The target was a STAS/SEC14 domain-containing protein from an Acidobacteriota bacterium: MVTMSSQLVWSEFPIEDRIRFIAHKGKQILLVDLSHCTAAELEKISRLVPSYVSTQPRGSILLLADFTGVAFDRSGITRLKEATVLDRPYLKRSAWVGTENLPKVFYEHMKTFSQRDLPIFKTREEALDWLVAEEK

The starting binder was a 120-residue nanobody: DVQLVESGGGLVQAGGSLRLSCAASGFTYPPVGSYWGRQAPGKGREWVSGIFAGGGITAYASSVKGRFTISRDNAKNTLYLQMNNLKPEDTALYYCAKLVIENFKKKYYWGQGTQVTVSS

The site combined target helices, bearing E16 and residues from R47 to T55, with strand residues I19, F21 and Q28 and a loop carrying W10 and F13. The binder's CDR1 lay against target S51, Y52 and T55, its CDR2 against F13, R47 and L48, and its CDR3 across the strands. Numbering runs sequentially along each chain, not by an antibody scheme. Every structure and outcome here was computed, and none was measured.

Against the starting design, F52R was predicted to make a poorer binder. In CDR2, F52 had rested on target F13 and L48. Arginine kept L48, reached S51 and formed a salt bridge with target E16, but it left F13, and binder Y35 lost its own hydrogen bond to E16. The new ion pair probably did not repay the cost of putting a charge in a largely nonpolar spot.

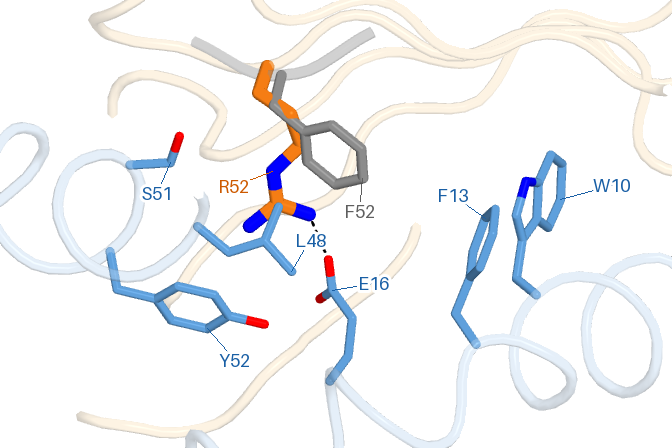
F52R is shown near target F13, E16 and L48, with the old side chain gray, the new one orange and target residues blue. Throughout, dashed lines are the polar contacts of just the one model drawn; the description keeps to bonds found in a majority of the models.

Once V32W was made, the binder was expected to grip far more loosely than the running best. V32, in CDR1, had nestled against target S51, Y52 and T55. The mutant could not be placed reliably on the target, suggesting that tryptophan was too bulky for that space.

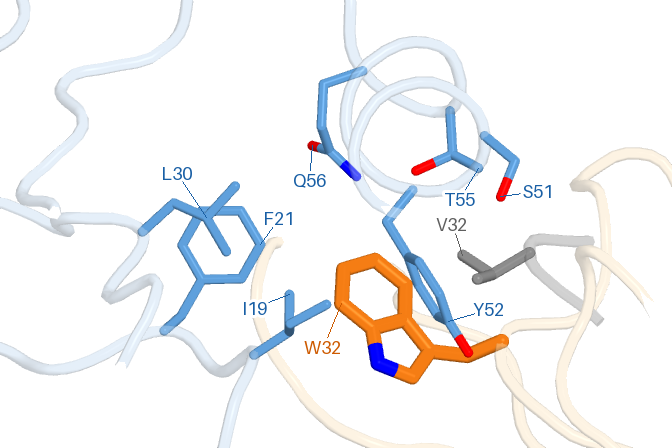
V32W is shown with target S51, Y52 and T55.

Following I101T, the complex showed essentially unchanged predicted binding. In CDR3, I101 had touched target F21 and Q56, whereas threonine lay against F21 and Y52 and hydrogen-bonded to T55. Binder P30 and V32 both lost touch with target T55, so gains and losses may have cancelled.

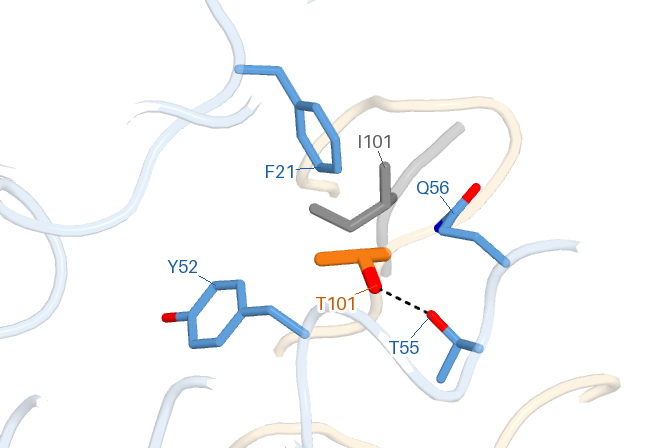
I101T is shown among target F21, Y52, T55 and Q56.

With F52I, modelled binding was about the same. Isoleucine met target F13 and L48 just as phenylalanine had, which suggests that a nonpolar side chain could cover this patch without a ring.

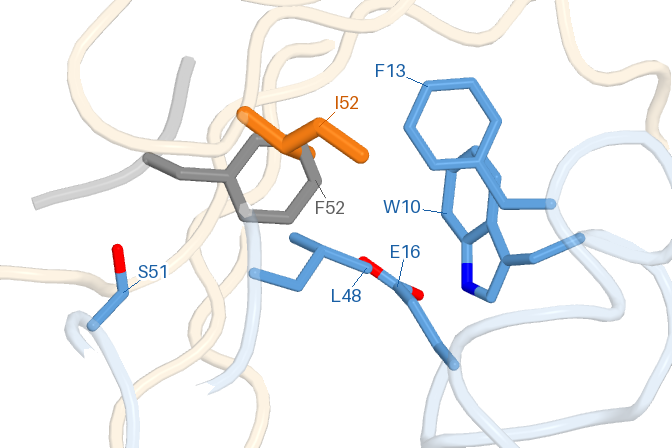
F52I is shown beside target F13 and L48.

Against the running best, still the starting design, I101Q was predicted to make a far poorer binder. Isoleucine had leaned on target F21 and Q56, but the mutant gave no trustworthy arrangement to compare. Since threonine was tolerated, polarity alone is an unlikely cause; the position may need a compact side chain that branches near the backbone.

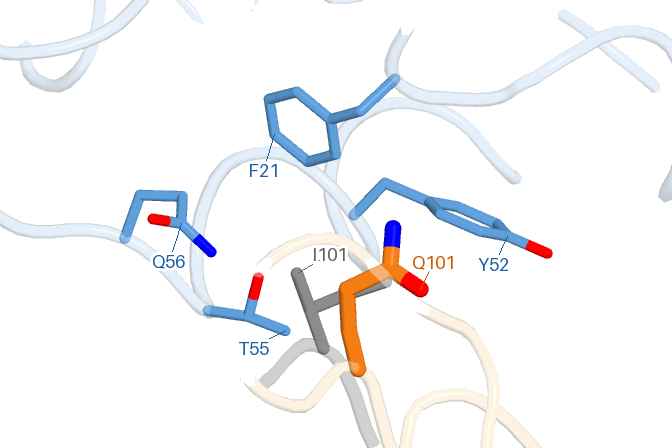
I101Q is shown with target F21, Y52, T55 and Q56.

Once G54V was made, the binder was predicted to grip more tightly. G54, in CDR2, had offered only a backbone hydrogen bond to target S51. Valine kept that bond and added packing against target P50 and S51, while the backbone of binder A53 also bonded to S51. Valine probably helped by covering helix surface that glycine left bare. This mutant became the running best.

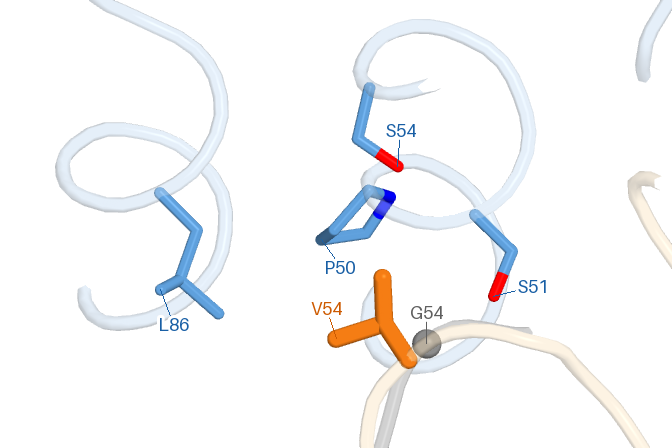
G54V is shown next to target P50 and S51.

Following V32W, now on the G54V background, the complex showed severely impaired predicted binding. Valine had fitted against target S51 and Y52, and tryptophan again yielded no dependable pose. The change in CDR2 had apparently made no extra room here.

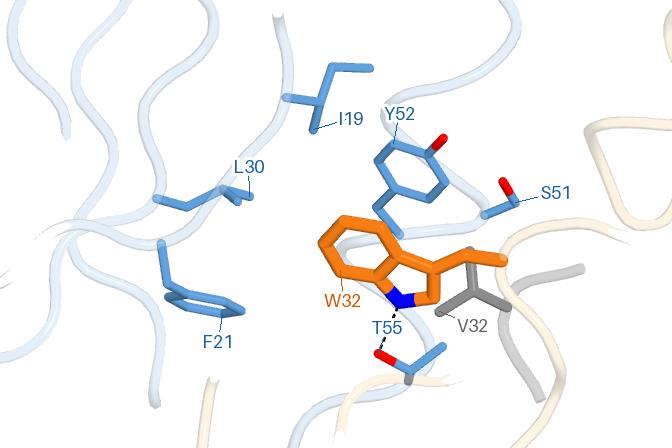
V32W is shown near target F21, S51 and Y52.

As for K107D, computed binding was largely unaffected. Neither lysine nor aspartate made lasting contact with the target from this CDR3 position. That may be why even a charge reversal mattered little, despite some reshuffling of contacts elsewhere.

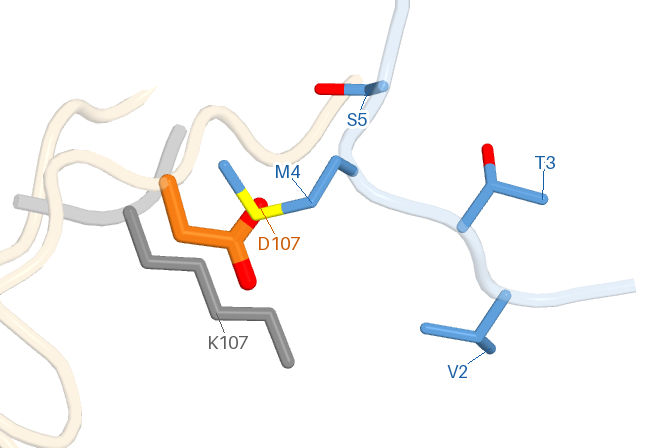
K107D is shown with target V2, T3, M4 and S5.

Against the running best, F104W was predicted to leave the binder much as it was. In CDR3, F104 had lain on target F21, Q28 and I61. Tryptophan kept F21 and Q28 and traded I61 for Q56, so one flat aromatic face seemed able to replace another.

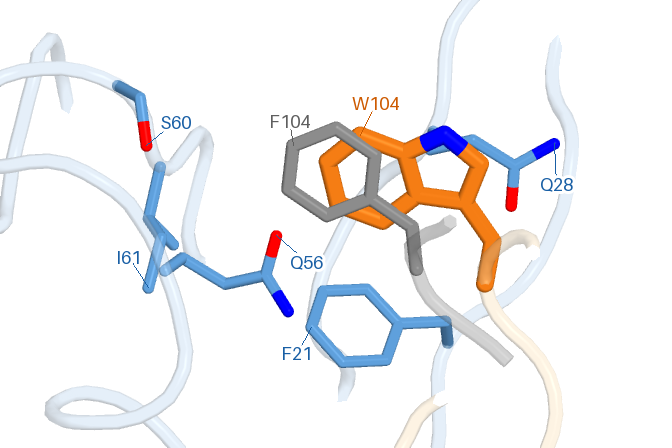
F104W is shown among target F21, Q28, Q56 and I61.

Once F104P was made, the binder was expected to hold on far more weakly. Proline retained target Q28 but lost F21 and I61, and the binder shifted, bringing its framework residues R45 and Y95 against target M4. Losing the aromatic surface probably hurt, and proline's constrained backbone may also have distorted the loop.

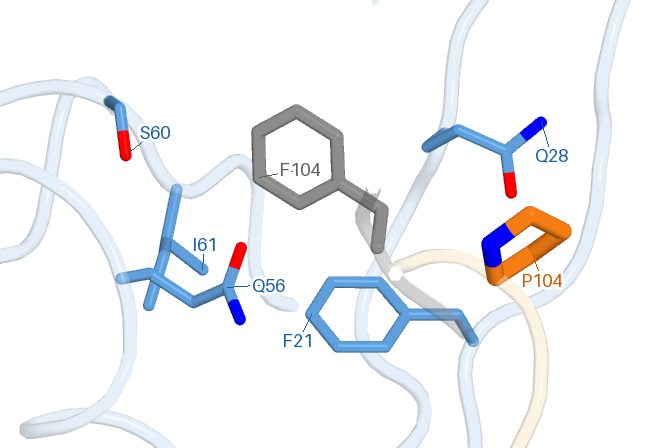
F104P is shown with target F21, Q28 and I61.

Following F52V, the complex showed about the same modelled binding. The shorter valine still reached target L48 but no longer F13. Binder Y35 picked up contact with target F13, perhaps making up the difference.

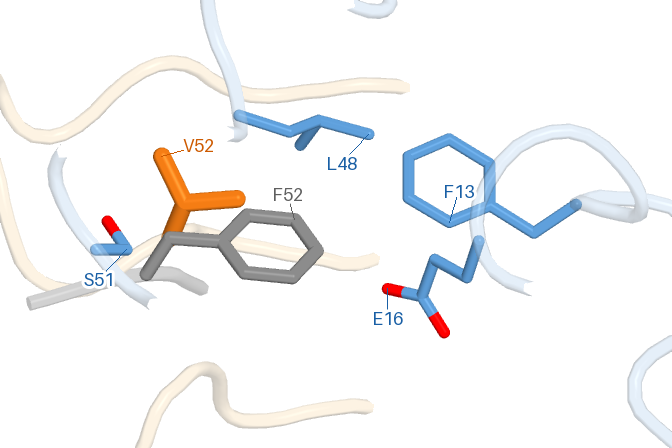
F52V is shown near target F13 and L48.

With P31L, predicted binding improved. In CDR1, proline had only grazed target T55, and leucine merely brushed S51 and T55, so direct contacts did not explain the gain. The binder did shift, with its I101 moving from target Q56 to T55; removing proline may have let the loop settle differently. P31L joined G54V in the running best.

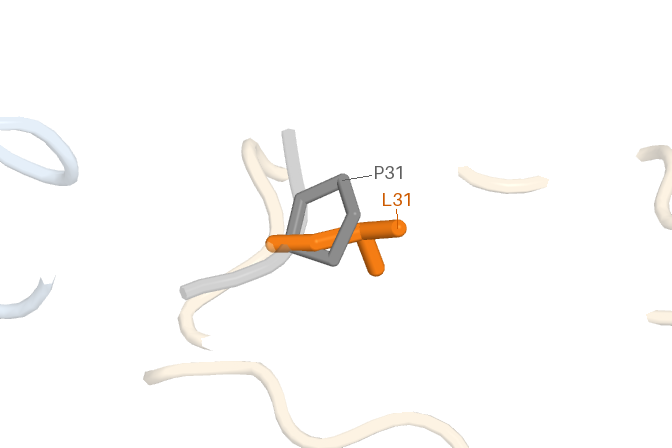
P31L is shown alone, with no target residue close enough to draw.

Against this running best, K106R was predicted to make a comparable binder. In CDR3, K106 had hydrogen-bonded to the backbone of target E16 and I19, formed a salt bridge with E16 and touched Y52. Arginine lost the salt bridge and the Y52 contact but kept the backbone bonds, suggesting that those were the more important job.

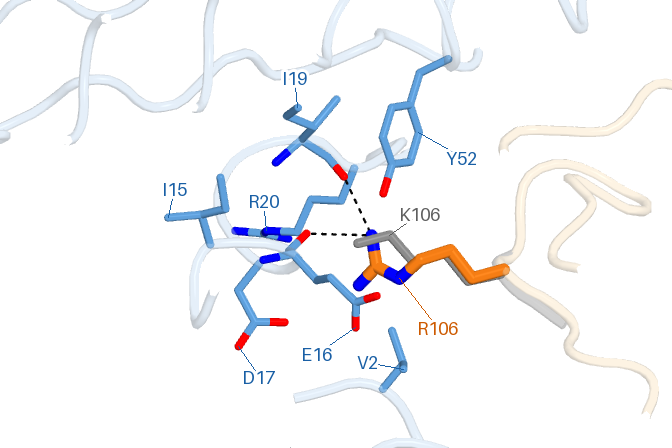
K106R is shown with target E16, I19 and Y52.

Once F52W was made, the binder was expected to grip more tightly than the running best. By now F52 rested only on target L48, whereas tryptophan spanned F13, E16, L48 and S51 and hydrogen-bonded to E16. The pose shifted: binder Y35 took over from Y108 in bonding to target E16, and binder L99 regained target Y52. Tryptophan plausibly suited this mixed patch because its ring covers nonpolar surface while its NH meets the glutamate without arginine's charge. The mutation was carried forward.

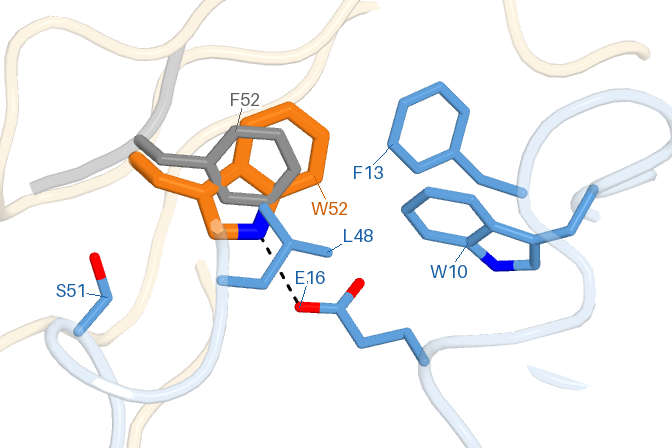
F52W is shown among target F13, E16, L48 and S51.

Following F104I, the complex showed impaired predicted binding. Both side chains touched target F21 and Q28, so the contact partners alone gave no explanation. Taken with tryptophan and proline, the result pointed to a preference for a broad aromatic face.

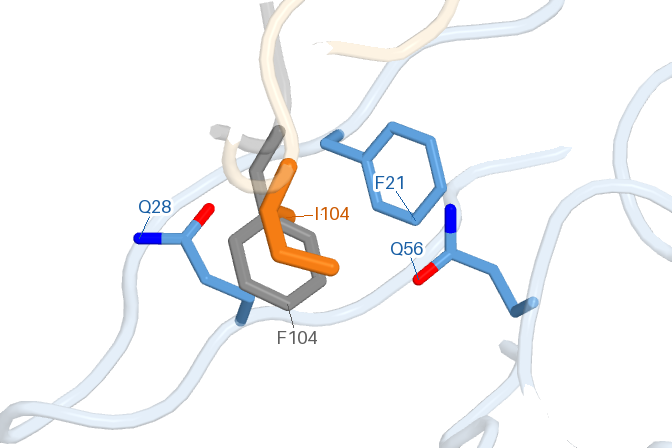
F104I is shown beside target F21, Q28 and Q56.

As for Y108K, computed binding hardly moved. By this stage Y108, in CDR3, only skimmed target W10, and lysine found no stable partner. The tyrosine probably had little left to contribute.

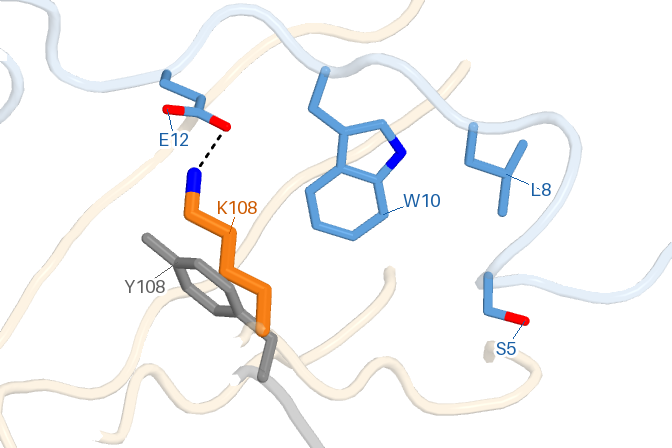
Y108K is shown with target L8, W10 and E12.

Against the running best, L99I was predicted to make a poorer binder. In CDR3, leucine had pressed on target Y52, whereas isoleucine scarcely reached E16. Binder V32 also lost target S51, and binder K106 lost its bond to target I19 and its contact with R20. L99 had parted from Y52 in other mutants without penalty, so this wider disturbance, perhaps caused by the altered branching, was the likelier culprit.

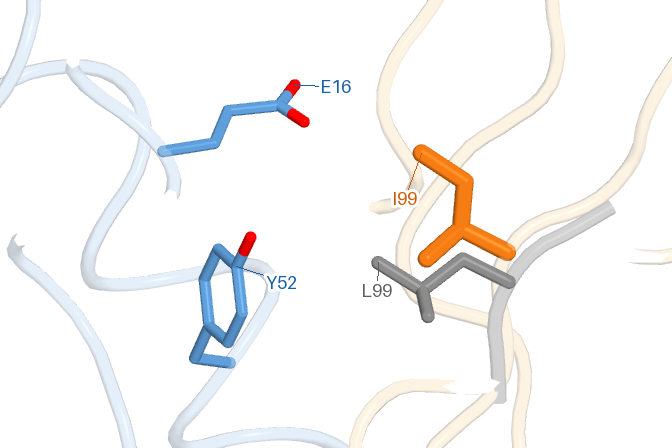
L99I is shown near target E16 and Y52.

The best design overall was P31L+F52W+G54V, predicted to bind far better than the start, with a confidently modelled interface: DVQLVESGGGLVQAGGSLRLSCAASGFTYPLVGSYWGRQAPGKGREWVSGIWAVGGITAYASSVKGRFTISRDNAKNTLYLQMNNLKPEDTALYYCAKLVIENFKKKYYWGQGTQVTVSS

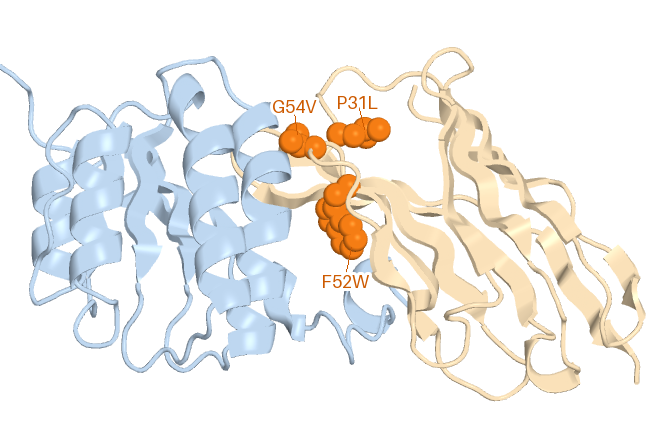
The whole final complex is shown with the target pale blue, the binder pale orange and the side chains of P31L+F52W+G54V as orange spheres.

For this target, the predictions favored a binder that covered the helix around target S51 while holding the strands with CDR3. In CDR2, they preferred tryptophan at binder position 52, joining target F13 and L48 to E16, and valine over glycine at 54, against target P50 and S51. In CDR1, they favored a small valine at 32 and leucine over proline at 31. In CDR3, they favored leucine at 99, a compact branched residue at 101, an aromatic ring at 104 against target F21 and Q28, and lysine or arginine at 106 to bond with the target backbone. Binder positions 107 and 108 tolerated the charge changes tried. The predictions argued against great bulk at binder position 32, arginine at 52, isoleucine at 99, glutamine at 101 and loss of the aromatic ring at 104, above all to proline.